User: The target is a bacterial alpha/beta fold family hydrolase.

Target sequence: MNTKNKNAIILHGTADSPNDFWFPSLKKDLEAQGYEVWLPELPNAKFPNRKDWLSFLLENGTFAENTVIIGHSAGAQIILSLLEKLEVKIKQAIMVSGYAKALRREEGSEKNVDEYNWEAIKPKCEKFIFINSDNDPWTCDDTQGRIMFDKLGGMQIILHEGHMGSNYCNQPYKEFPLLSKLID

Starting binder: MFLEEFLAKTDEELAAFTREEAKALAIEAQDYAFNQFDDPEDPEAKRSQAKLQILWDTLGGLPPP

This is the structural model for those sequences.
Amino acid sequence: MNTKNKNAIILHGTADSPNDFWFPSLKKDLEAQGYEVWLPELPNAKFPNRKDWLSFLLENGTFAENTVIIGHSAGAQIILSLLEKLEVKIKQAIMVSGYAKALRREEGSEKNVDEYNWEAIKPKCEKFIFINSDNDPWTCDDTQGRIMFDKLGGMQIILHEGHMGSNYCNQPYKEFPLLSKLID
Amino acid sequence: MFLEEFLAKTDEELAAFTREEAKALAIEAQDYAFNQFDDPEDPEAKRSQAKLQILWDTLGGLPPP
């Protein structure tokens, strides 16, 4: 591969690990395409905290014009916070079963995730892809994908594939070949 | 207000929820915990984690997203 400084970051969700679902398979596929792939174990994954995950990613990650970030569930949601803070524009963000509007929120909460600074986020990534299932069991469904698509543009893909990886639903989802085809 | 109401539920109350009730509350509690705590080591955050664990036990030990 002749491409320099080409990296991908794969982010798992709550209580998951780098060994779950389609994450290892995607890592292998992207490495075969010449990507340097970072698939970290996010801190305190069982009881995650947005500020801790964001700090970990900013401190340890590599972000450049050729960077691709793929996140699942809470790992997709953190991409919004990450892009808000980045000082560089990355190539692509793919949010699998992601969400922006709080799944449930306390009225009057000051930390409402659907109050993202969309104007700060949009210029930080060239290409957005939102993949959600209309039958997501955690309400991370296509209405969430539509909110993000309306704010950021790009591509919305609607499937009927549950959470696209869930231990709760006994959905091992070890392969997700669509993802590598969406990554340039 | 969510956090105060959630923390006020006793462990016995949380353990008695049906699977459907536990799922609904766990989704909201997990989302709150991810987004609203400044320091996950604060006593309120730790109490929230303990109560959320009870809901996860009802759900078969599998956390919500």

Every structure and effect on binding described here is computed, not measured.

What happens with binder substitutions Glu28 to Arg and Leu52 to Arg?

Reply: Glu28, in helix 3, rests against target Arg104, and Leu52, in helix 4, against target Phe47. The variant is a better predicted binder and becomes the working design. Arg28 still meets target Arg104, while Arg52 only grazes target Phe47, so the contacts do not explain the gain.

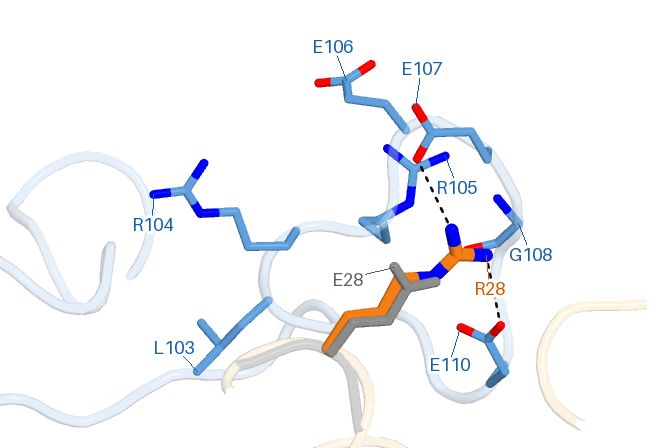
Glu28 to Arg near target Arg104 and Glu110, with the old side chain gray, the new orange and target residues blue. The close-ups each come from a single predicted structure, whose polar contacts are dashed; only those that persist from model to model count as bonds in the text.

User: What about Phe37 to Leu with Gln53 to Met?

Reply: Loop residue Phe37 hydrogen-bonds through its backbone to target Asn49, and Gln53, in helix 4, bonds to target Lys46. The pair is predicted to weaken binding and is dropped. Leu37 keeps the backbone bond, but Met53 lies against target Phe47 instead. Losing the polar link to the lysine may contribute.

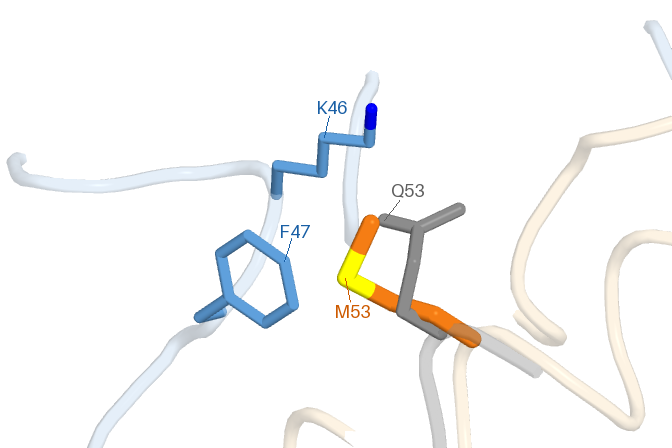
Gln53 to Met beside target Lys46 and Phe47.

User: And Phe34 to Tyr with Trp56 to Tyr?

Reply: Phe34, in helix 3, nestles among target Pro48, Asn49, Arg50, Trp53, Ala74 and Gln77, bonding backbone to backbone with Arg50. Trp56, in helix 4, covers target Lys46 and Phe47. By the model, this variant is more likely to bind, and both substitutions are kept. Tyr34 retains its contacts except target Trp53 and Ala74, and Tyr56 keeps target Phe47. Binder Ala33 gains a backbone bond to target Asn49, and binder Pro63 reaches target Lys46, suggesting that the new rings let their neighbors settle closer.

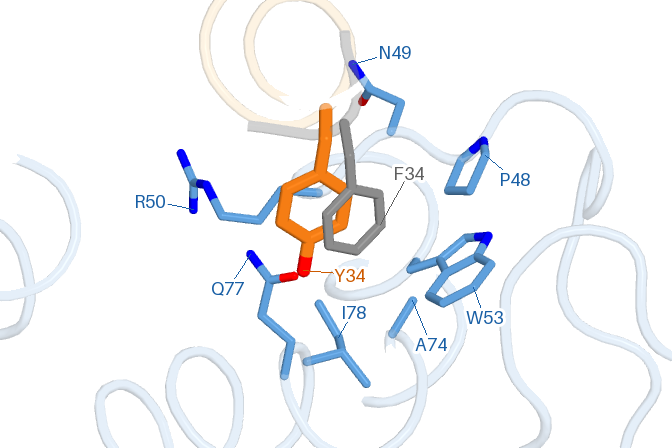
Phe34 to Tyr among target Pro48, Asn49, Arg50 and Gln77.

User: How do Thr18 to Ser, Lys23 to Glu and Ala24 to Asp fare?

Reply: Loop residue Thr18 has no stable target contact. In helix 3, Lys23 bonds to the backbone of target Pro137 and touches target Trp138, while Ala24 grazes target Arg104. Together they are predicted to strengthen binding, giving a new working design. Ser18 stays uninvolved, Glu23 hydrogen-bonds to target Tyr168, and Asp24 forms a salt bridge with target Arg104. Acidic groups plausibly suit this arginine's surroundings, though no substitution is tested alone.

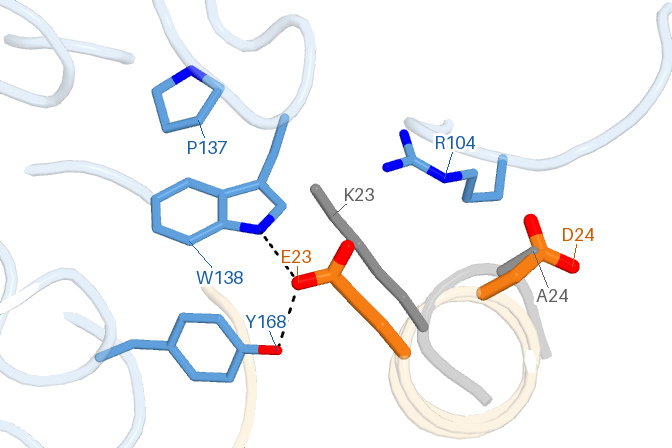
Lys23 to Glu and Ala24 to Asp, with target Arg104, Pro137, Trp138 and Tyr168.

User: What of Tyr34 to Gly, Gln49 to Arg and Gln53 to Leu?

Reply: Tyr34 sits against target Pro48, Asn49, Arg50 and Gln77. In helix 4, Gln49 touches target Phe47 and Gln53 bonds to target Lys46. The variant is a far poorer predicted binder and is discarded. The model cannot place it reliably, so new contacts are unknown. Glycine removes a well-packed ring and tends to destabilize helices, but the other substitutions may also matter.

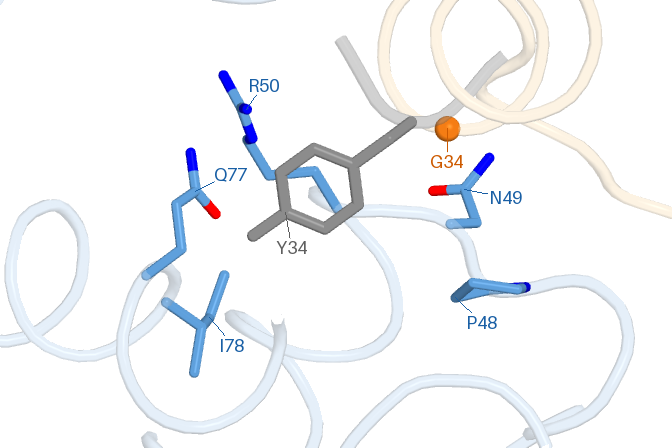
Tyr34 to Gly, with target Pro48, Asn49, Arg50 and Gln77.

User: And Phe2 to Trp with Gln49 to Met?

Reply: Phe2, in helix 1, only brushes target Glu110, while Gln49 leans on target Phe47. Binding is predicted to weaken greatly, so the working design stands. Trp2 finds no lasting partner, Met49 still meets target Phe47, and binder Gly61 loses its backbone bond to target Lys46. These small differences hardly explain so large a drop.

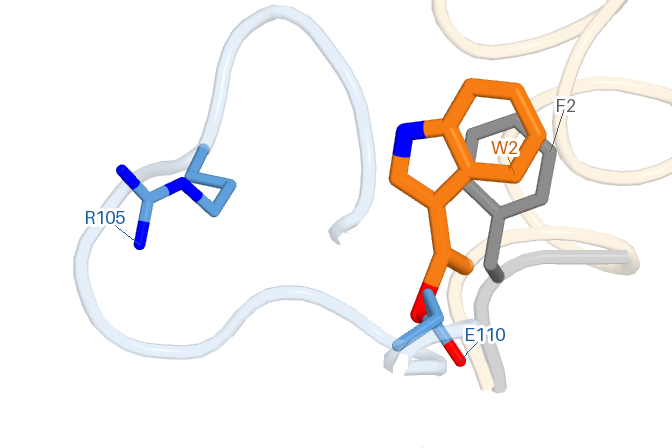
Phe2 to Trp near target Arg105 and Glu110.

User: What do Phe37 to Tyr and Tyr56 to Ser do?

Reply: Phe37 makes its backbone bond to target Asn49, and Tyr56 lies against target Phe47. The result is a poorer predicted binder and is not kept. Tyr37 preserves the bond, while Ser56 trades ring packing for a hydrogen bond to target Lys46. A small polar group probably cannot replace that aromatic surface.

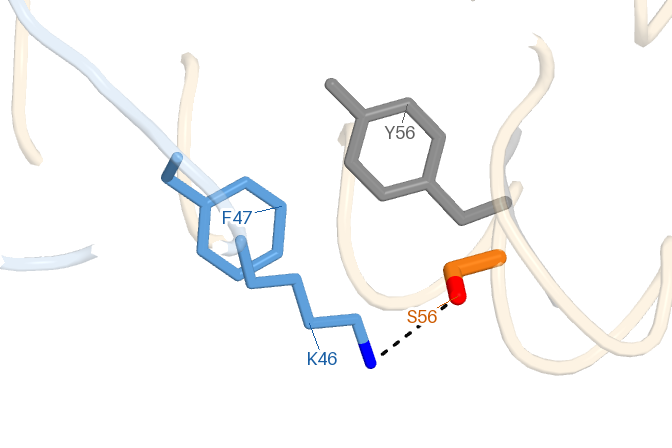
Tyr56 to Ser beside target Lys46 and Phe47.

User: How about Phe2 to Tyr with Asn35 to Ser?

Reply: Phe2 brushes target Glu110, and Asn35, in helix 3, skims target Arg50 and Val113. Predicted binding is essentially unchanged, and neither is adopted. Tyr2 grazes target Glu106, and Ser35 makes a backbone bond to target Arg50. Both side chains seem peripheral.

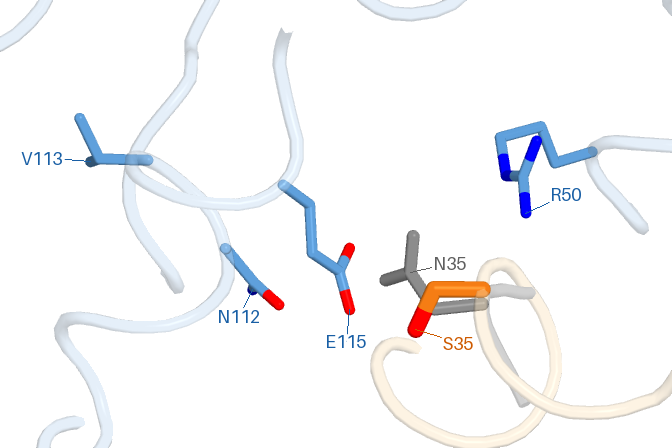
Asn35 to Ser near target Arg50 and Val113.

User: And Asp24 to Ser with Asp42 to Ser?

Reply: Asp24 pairs with target Arg104, while loop residue Asp42 has no regular partner on the target. By the model, the variant is about as likely to bind, so the working design stays. Ser42 remains uninvolved, Ser24 hydrogen-bonds to target Arg104, and binder Glu23 takes over the salt bridge, which may offset the lost charge.

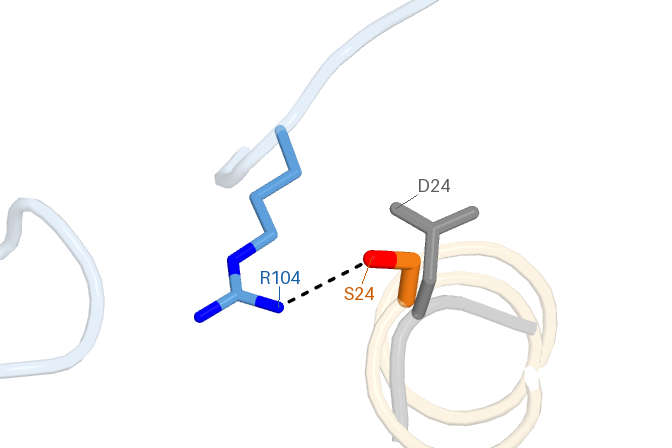
Asp24 to Ser beside target Arg104.

User: What about Tyr32 to Phe and Arg52 to Gln?

Reply: Tyr32, in helix 3, touches target Glu110, and Arg52 grazes target Phe47. This is a comparable predicted binder and is not carried forward. Phe32 loses its contact, while Gln52 settles against target Phe47. The effects may cancel, or both may be small.

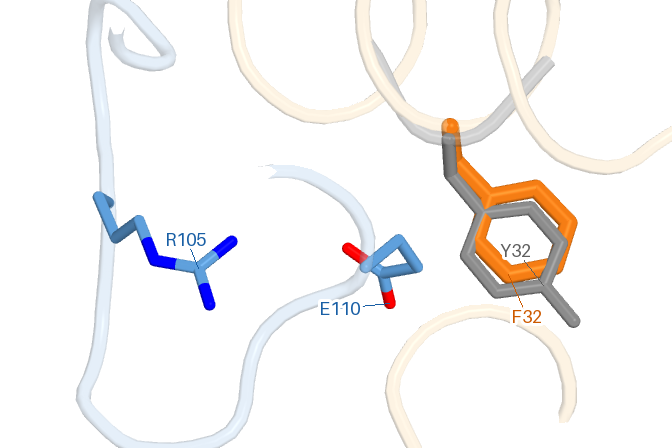
Tyr32 to Phe near target Arg105 and Glu110.

User: What follows from Phe2 to Gln, Ile27 to Asn and Phe37 to Arg?

Reply: Phe2 skims target Glu110, Ile27 in helix 3 presses against target Arg104, and the Phe37 backbone bonds to target Asn49. The model makes this variant far less likely to bind, and it is set aside. No dependable bound arrangement emerges. Putting a polar amide in place of the nonpolar Ile27 may spoil packing, but its share cannot be separated.

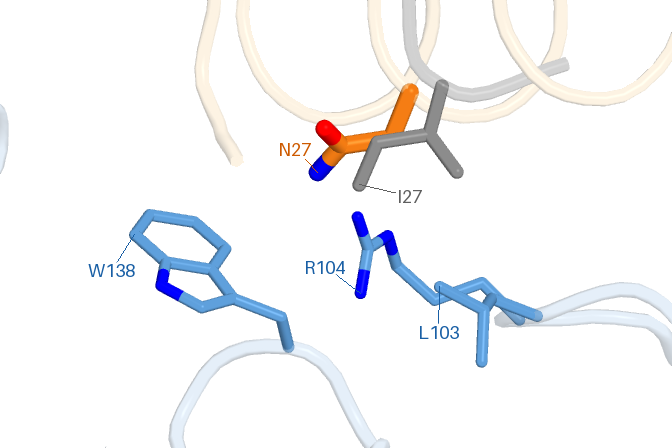
Ile27 to Asn, with target Leu103, Arg104 and Trp138.

User: And Arg19 to Ala with Pro63 to Asp?

Reply: Arg19, in helix 3, lightly touches target Tyr168. Pro63, in the binder's tail, fits against target Thr14, Ala15 and Lys46. The pair is predicted to weaken binding and is dropped. Ala19 makes no stable contact, Asp63 keeps only target Ala15, and binder Leu59 and Gly61 lose contacts too. Proline's rigidity may help hold this stretch in place.

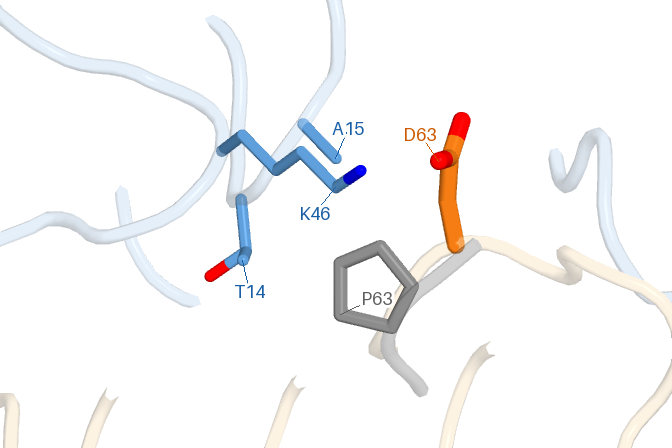
Pro63 to Asp among target Thr14, Ala15 and Lys46.

User: How do Asp38 to Trp and Leu62 to Phe fare?

Reply: Loop residue Asp38 forms a salt bridge with target Lys51, and tail residue Leu62 rests on target Asn167 and Tyr168. A much poorer predicted binder results, leaving the working design in place. The binder shifts: Trp38 makes a backbone bond to target Asn49, and Phe62 moves to target Ala15, Lys46 and Phe47. The lost charge pair, the added bulk or both may unseat it.

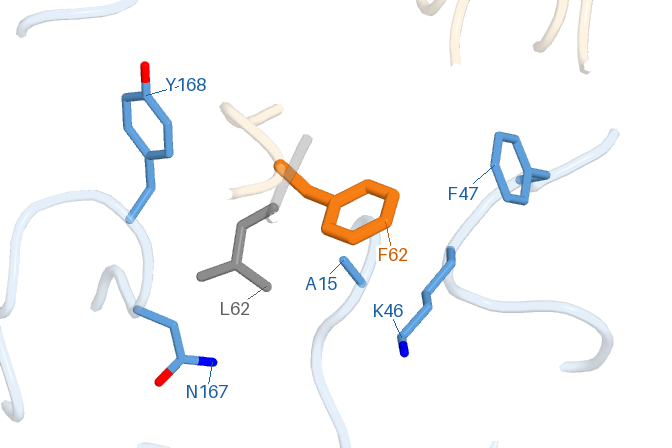
Leu62 to Phe, with target Ala15, Lys46, Phe47, Asn167 and Tyr168.

User: What about Asp38 to Asn with Leu59 to Lys?

Reply: Asp38 pairs with target Lys51, and Leu59, in helix 4, lies on target Tyr168. The variant is less likely to bind, by the model, and is not kept. Asn38 still hydrogen-bonds to target Lys51 but lacks the charge, and Lys59 leaves the tyrosine. Either the salt bridge or the nonpolar packing could account for the loss.

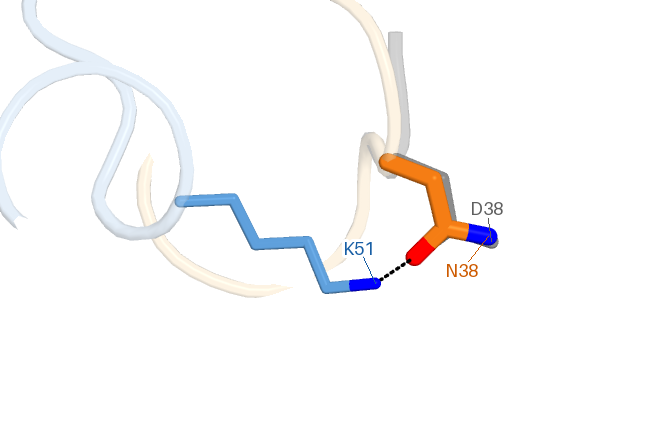
Asp38 to Asn beside target Lys51.

User: And Gln49 to Trp with Pro64 to Trp?

Reply: Gln49 touches target Phe47, and tail residue Pro64 touches target Tyr168. These are predicted to weaken binding sharply and are discarded. Trp49 stays on target Phe47, but Trp64 moves to target Thr14, and the binder shifts, losing backbone bonds to target Asn49 and Lys46. The large rings may not fit the original arrangement.

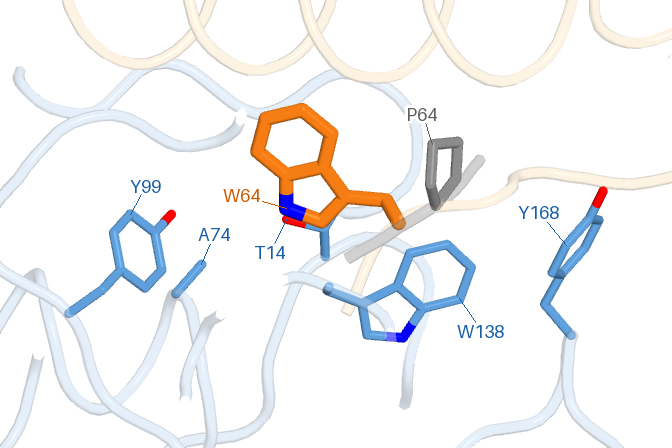
Pro64 to Trp near target Thr14, Trp138 and Tyr168.

User: Which design is best overall?

Reply: The working design, a far better predicted binder than the start, with a confidently modelled interface. It carries Thr18 to Ser, Lys23 to Glu, Ala24 to Asp, Glu28 to Arg, Phe34 to Tyr, Leu52 to Arg and Trp56 to Tyr.

Final binder: MFLEEFLAKTDEELAAFSREEAEDLAIRAQDYAYNQFDDPEDPEAKRSQAKRQILYDTLGGLPPP

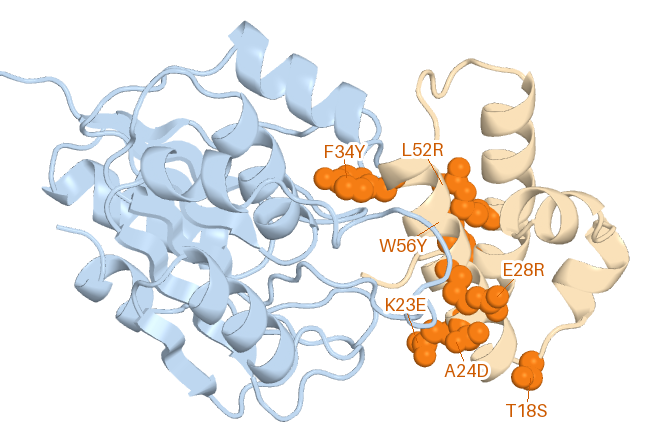
The final complex, with the target pale blue, the binder pale orange and substituted side chains as orange spheres.

User: What does this target want from a binder?

Reply: Because substitutions come in groups, individual roles are inferred. The predictions favor aromatic rings at binder positions 34 and 56, here tyrosines, against the target stretch from Phe47 to Arg50. They favor an acid at 38 facing target Lys51, and one at 23 or 24 near target Arg104. Nonpolar Ile27 suits that arginine's flank, while binder Leu59, Leu62 and Pro64 gather around target Tyr168, with binder Pro63 seating the tail.

They also favor keeping binder Phe37, Gln49 and Gln53, since every variant that changes one fares worse, whereas positions 32, 35, 42 and 52 appear more tolerant. They argue against stripping the interface rings, making the nonpolar contacts polar, or crowding the tail with large aromatic side chains.